# Designing a Minibinder for a TonB Family Protein

The target, a Pseudomonas TonB family energy transducer: SSAPAAPAAAAVSSSASQAAKQSWQSHLLGHLARYKRYPEHARRRGIEGTSQVRFRLDGHGRVLSVALARSSGNAALDRATLAMIRRASPVPKPPAELLNGDHLEIVAPFIYNLERG

The starting 69-residue binder: MEEIREGETEEEFRRRMRQERKKRRIFEKHKREMKEEYERAARGASPEGRERLPFAFLLFLRILAVMLQ

Modelled complex:
């Protein structure tokens, strides 16, 4: 019977797919973290907030577009976040299975928080 | 709840605890709001779009956690 072989093949395929997704997520997180920078004037004024951005990637990790999904409440933080995503292009190449056709859309939060006593 | 680390003053410990509580509040707020956003999106999505939403939400949460350190 080939039943044992079929379940094993499916399990291996699913496990490899999950590993590829997790690996890519980890690389993406490290990549994005490297480009985040608190705008100096906002930091000096004690301005905090979270910008949420929506960006689209092609199959090579190039940023096709970036737009504000939710404002931080501060234009300087929002502009800095959008510019940072553009500078971060290209990001790590996404696994093909994550693509919706030829692109992948991501909504990501960027937090600007000050360590004050 | 974490305890005072070796070499840490009580003042430094209190500051660290305040920062940890602040980060948790920020995380939970954004998690709740984004969960609501994704639930709304699911009601209007195609079956294919709906299947992608759990991964998108998980990725959002992982980015949120990393950005808070």
């Amino acid at each position: 019977s080939s039943a044992p072989a079929a379940p094993a093949a499916a399990a291996v395929s699913s496990s490899a797919s999950q590993a590829a997704k997790q690996s890519w997520q980890s690389h993406l997180l490290g990549h994005l973290a490297r480009y985040k920078r608190y705008p100096e004037h906002a930091r000096r004024r004690g301005i905090e907030g979270t910008s949420q951005v929506r960006f689209r990637l092609d199959g090579h990790g190039r940023v096709l577009s970036v737009a504000l999904a939710r404002s931080s409440g501060n234009a300087a933080l929002d502009r800095a976040t959008l510019a940072m995503i553009r500078r971060a292009s290209p990001v790590p190449k996404p696994p093909a299975e994550l693509l919706n056709g030829d692109h992948l859309e991501i909504v990501a939060p960027f937090i600007y928080n000050l360590e004050r006593g | 709840m974490e305890e005072i680390r070796e070499g840490e003053t009580e003042e430094e410990f209190r500051r660290r605890m305040r920062q940890e509580r602040k980060k948790r509040r920020i995380f939970e707020k954004h998690k709740r709001e984004m969960k609501e956003e994704y639930e709304r999106a699911a009601r209007g999505a195609s079956p294919e779009g709906r299947e992608r939403l759990p991964f998108a939400f998980l990725l959002f949460l992982r980015i949120l956690a990393v950005m808070l350190q």

The site combines a helical face around target Q25 and L29, strands including I106 to I111, and a polar stretch from N113 onward. Binder helix 2 supplies most of the hydrophobic packing, while helix 1 makes mainly polar contacts. Every structure and binding outcome here is a computational prediction, not a measurement. Each mutant is compared with the parent sequence, the best design so far.

## 1. Positions 19 and 30

With Q to E at position 19 and H to R at position 30, predicted binding is much weaker. Binder Q19 originally hydrogen-bonds to the target R116 backbone, and H30 to target T50. The mutant has no reliable pose, leaving the cause open.

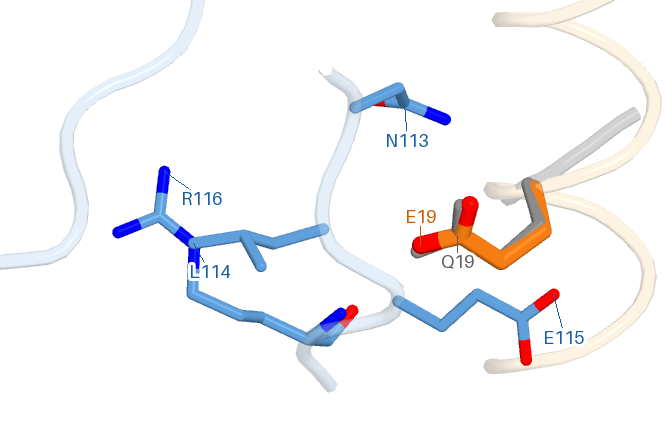
Q to E at 19, overlaid on the parent pose near target N113 to R116, with the old side chain gray, the new orange and the target blue. Throughout, dashed lines are the polar contacts of just the one model drawn; the text goes by what most predictions agree on, which may be fewer bonds.

## 2. Positions 30 and 33

Changing H to Q at position 30 and E to L at position 33 leaves predicted binding far below the parent's. Binder Q30 hydrogen-bonds to target Q52, and L33 trades a salt bridge with target R70 for packing. The pose shifts, and binder R62 loses its packing on target L29.

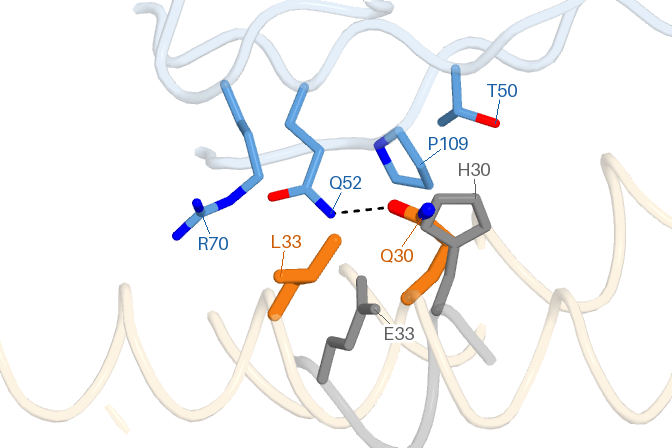
H to Q at 30 and E to L at 33, with target T50, Q52 and R70.

## 3. Positions 62 and 63

For R to I at position 62 with I to V at position 63, binding probably deteriorates sharply. No dependable pose emerges. Isoleucine cannot reproduce arginine's hydrogen bonds to target Q25 and S26, and valine offers less bulk against target L29, A108 and P109. Either could matter.

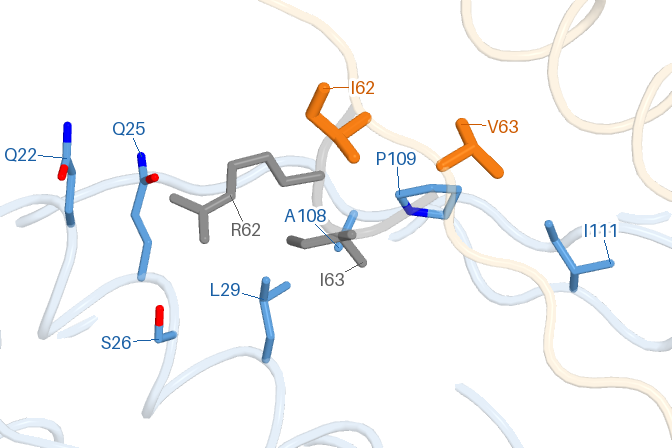
R to I at 62 and I to V at 63, overlaid on the parent pose near target Q25, S26, L29 and P109.

## 4. Positions 22 and 63

With K to H at position 22 and I to V at position 63, the modelled binder holds much less tightly. Binder V63 keeps its partners, but H22 only grazes target N113. Lysine's salt bridge to target E48 and its hydrogen bonds disappear, suggesting that length and charge matter here.

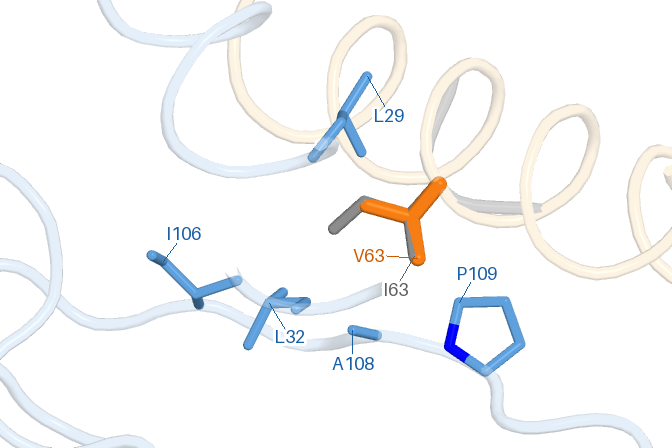
I to V at 63, with target L29, A108 and P109.

## 5. Positions 19 and 33

The mutant with Q to P at position 19 and E to D at position 33 roughly matches the parent in predicted binding. Neither new residue touches the target steadily, while binder I26 gains packing on target N113. Glutamate's salt bridge to target R70 seems dispensable.

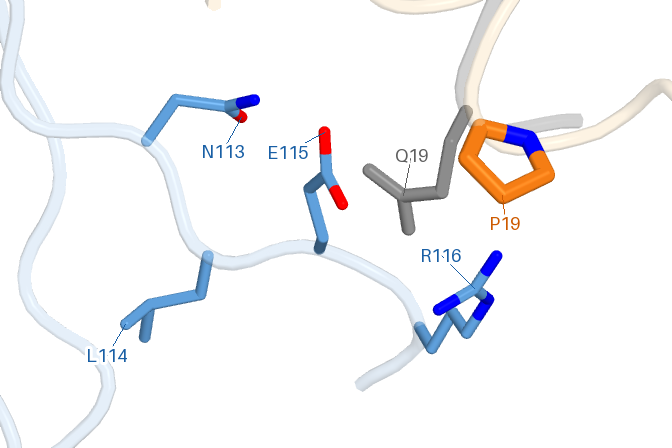
Q to P at 19, near target N113 to R116.

## 6. Positions 33 and 34

For E to L at position 33 with M to Q at position 34, predicted binding improves. Binder L33 packs against target R70, whose long side chain offers some nonpolar surface. Binder Q34 remains marginal, and K23 gains contact with target E115. L33 also appears in mutant 2, so it guarantees no benefit. Both mutations enter the parent sequence.

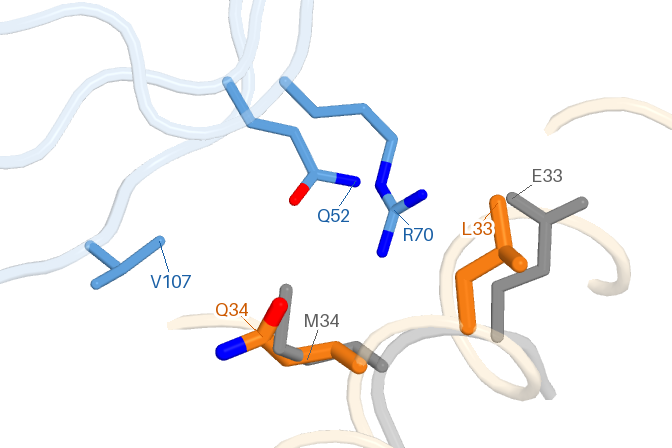
E to L at 33 and M to Q at 34, with target Q52, R70 and V107.

## 7. Positions 34 and 60

With Q to N at position 34 and F to W at position 60, predicted binding is far weaker. Binder W60 keeps phenylalanine's partners, target Q52 and V107 to P109. Binder N34 loses a faint contact, and K23 leaves target E115. These small changes do not readily explain the drop.

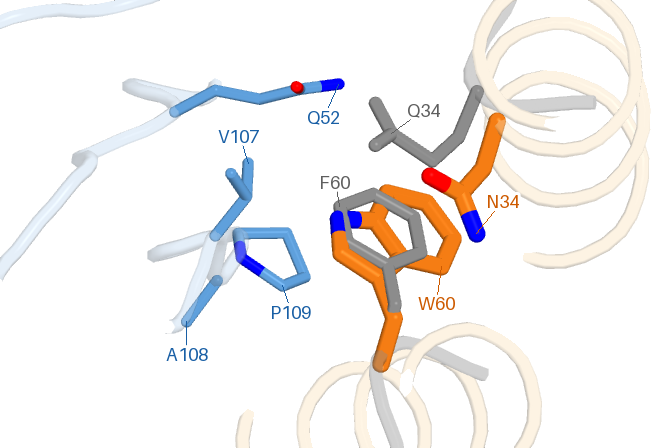
F to W at 60 and Q to N at 34, with target Q52 and V107 to P109.

## 8. Positions 52 and 62

The combination of R to W at position 52 and R to N at position 62 greatly underperforms the parent in the predictions. Binder W52 exchanges contacts with target L99 and N100 for packing on L98 and L104. The shorter N62 still hydrogen-bonds to target Q25, but not S26. The pose shifts, and binder F55 loses target Q25.

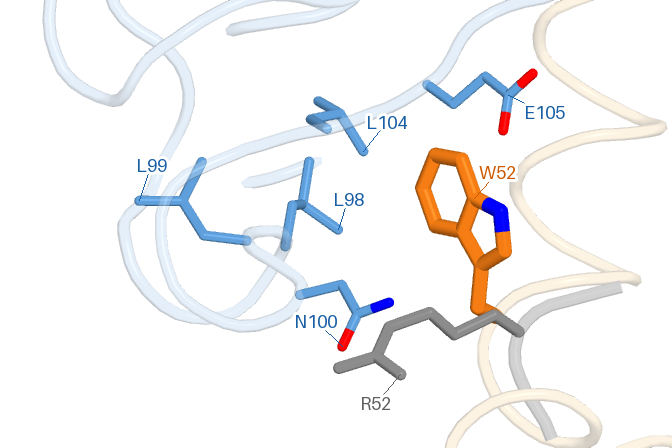
R to W at 52, with target L98, L99, N100 and L104.

## 9. Positions 23 and 52

For K to P at position 23 with R to H at position 52, binding probably deteriorates severely. No trustworthy pose is found. The mutations remove the lysine paired with target E115 and the arginine reaching target L99 and N100. Proline may also disrupt helix 1.

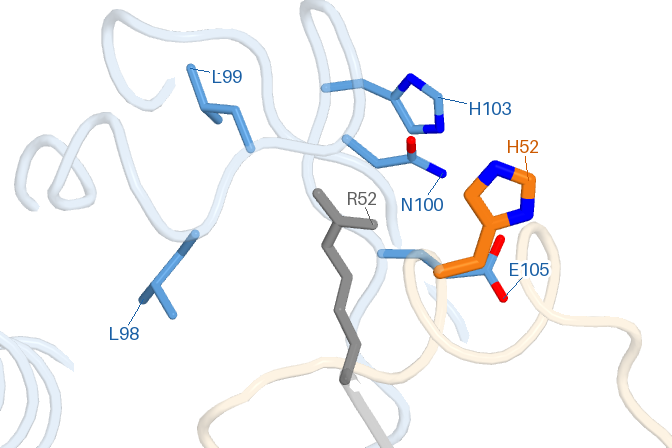
R to H at 52, overlaid on the parent pose near target L98 to N100.

## 10. Positions 15 and 63

With R to D at position 15 and I to K at position 63, the binder is expected to bind far less tightly. Its placement is uncertain. Binder R15 only brushes target R116, so the likelier cause is putting a charge against nonpolar target L29, A108 and P109.

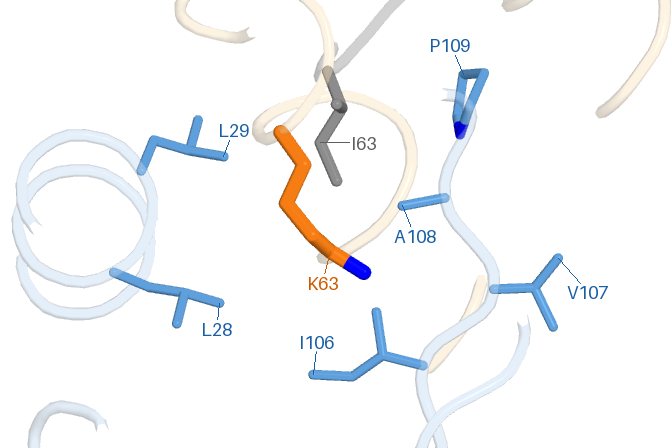
I to K at 63, with target L29, A108 and P109.

## 11. Positions 57 and 66

The mutant with F to Y at position 57 and V to F at position 66 outperforms the parent in predicted binding. Position 57 makes no lasting contact either way. Binder F66 extends valine's packing on target L29 to A33, a plausible but unisolated source of the gain. Binder R15 and K22 gain contacts with target G117 and L114 respectively, while K23 loses target E115. Both mutations are carried forward.

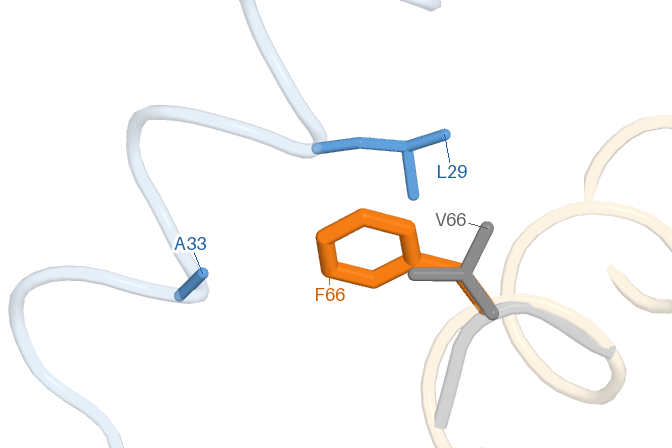
V to F at 66, with target L29 and A33.

## 12. Positions 23 and 26

For K to L at position 23 with I to R at position 26, predicted binding falls steeply. Position 23 stays peripheral, while the previously marginal position 26 forms a salt bridge with target E48. However, binder K22 loses its packing on target N113 and its hydrogen bond to L114. The new arginine may disturb that network.

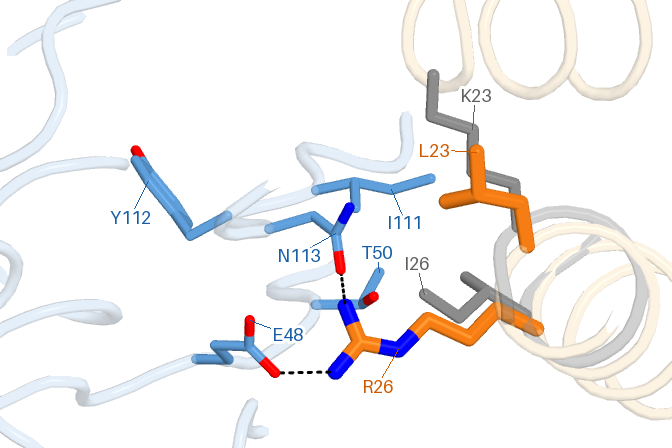
I to R at 26 and K to L at 23, with target E48, T50 and N113.

## 13. Positions 19 and 30

With Q to E at position 19 and H to Q at position 30, predicted binding is about as tight as before. Binder Q30 preserves histidine's contacts with target T50 and Q52. Binder E19 loses hydrogen bonds and sits near the like-charged target E115, which regains its salt bridge with binder K23. This tolerance points toward R30 in mutant 1, although the parents differ.

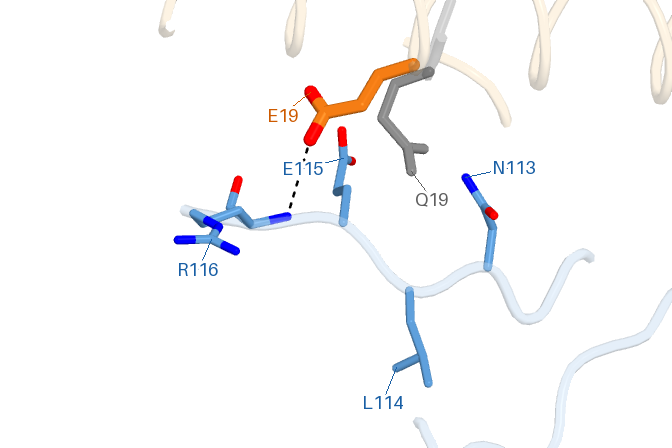
Q to E at 19, with target N113 to R116.

## 14. Positions 30 and 40

Changing H to Q at position 30 and R to K at position 40 leaves predicted binding level with the parent's. Glutamine again packs on target T50 and hydrogen-bonds to Q52, while position 40 has no steady partner. Q30 and L33 coexist here, so their effect in mutant 2 seems to depend on context.

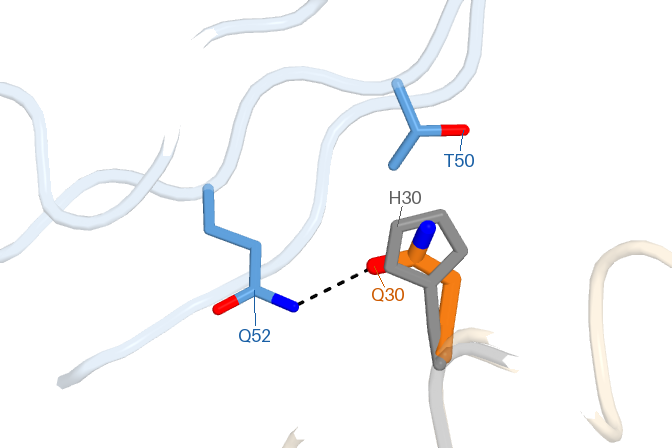
H to Q at 30, with target T50 and Q52.

## 15. Positions 37 and 62

For E to I at position 37 with R to P at position 62, binding probably weakens drastically. The pose cannot be established. Binder E37 only skims target R70, whereas R62 hydrogen-bonds to target Q22, Q25 and S26. Proline cannot make those bonds and may distort helix 2.

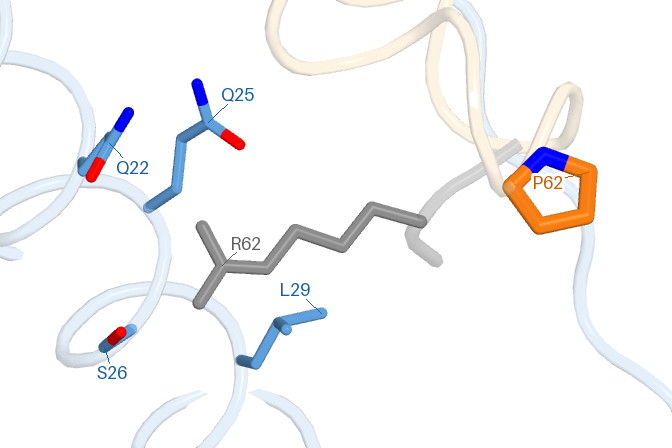
R to P at 62, overlaid on the parent pose near target Q22, Q25, S26 and L29.

## 16. Positions 62 and 68

With R to S at position 62 and L to I at position 68, modelled binding is much weaker. Binder S62 loses steady contact, and the pose shifts. Binder I68 trades packing on target I111 for K36, Y38, F110 and Y112, and adds backbone hydrogen bonds. These apparently cannot offset the losses, which include binder H30's bond to target Q52 and L33's packing on target R70.

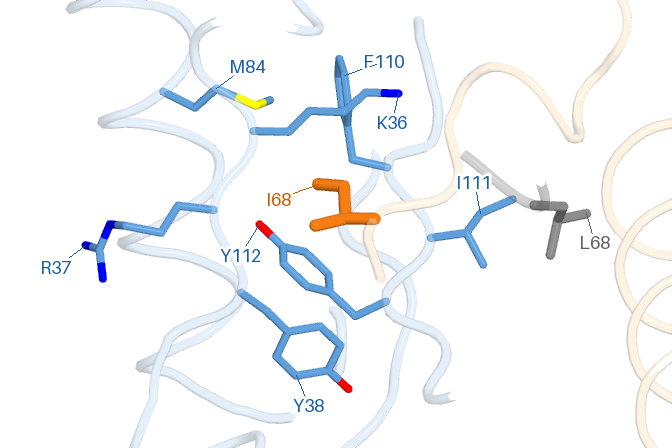
L to I at 68, with the old binder overlaid on the new pose near target K36, Y38 and F110 to Y112.

## 17. Positions 24 and 30

The mutant with R to A at position 24 and H to Q at position 30 approximately equals the parent in predicted binding. Position 24 has no persistent target contact, and glutamine again stands in for histidine at target T50 and Q52.

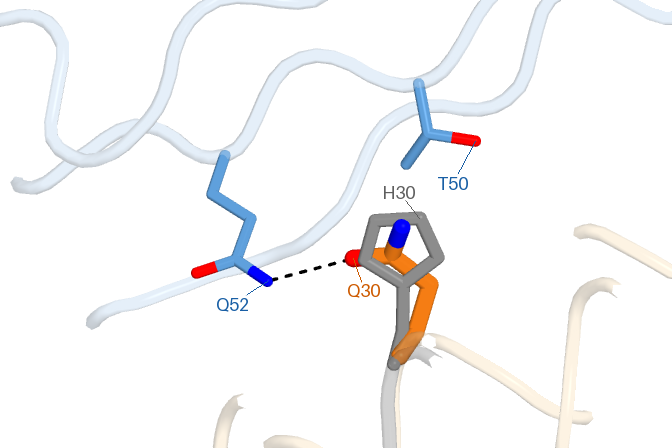
H to Q at 30, beside target T50 and Q52.

## What the target wants

The best design is mutant 11, predicted to bind better than the start, with binder L33, Q34, Y57 and F66: MEEIREGETEEEFRRRMRQERKKRRIFEKHKRLQKEEYERAARGASPEGRERLPFAYLLFLRILAFMLQ

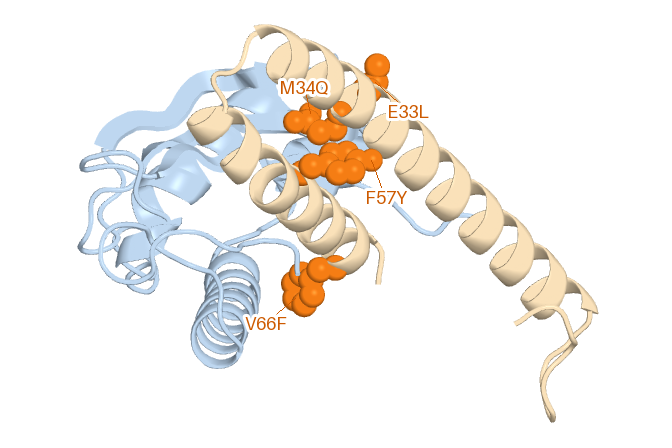
The final complex, with the target pale blue, the binder pale orange and side chains differing from the start as orange spheres.

The predictions favor a hydrophobic face on helix 2. Binder F55 and L59 cover the region around target Q25; F60, I63, L64, M67 and L68 follow the target strand from V107 to I111; and F66 covers target L29 and A33. Long, basic side chains seem preferred at binder 62, for target Q25 and S26, and at 22, for target E48 and N113. R52 is also worth keeping. Histidine or glutamine suits binder 30, leucine is accommodated at 33, and 19, 24 and 40 tolerate the changes tried.

The predictions disfavor replacing R62, shrinking or charging I63, tryptophan at 60, arginine at 26 or 30, and proline at 23. Because mutations come in pairs, each of these preferences remains an inference.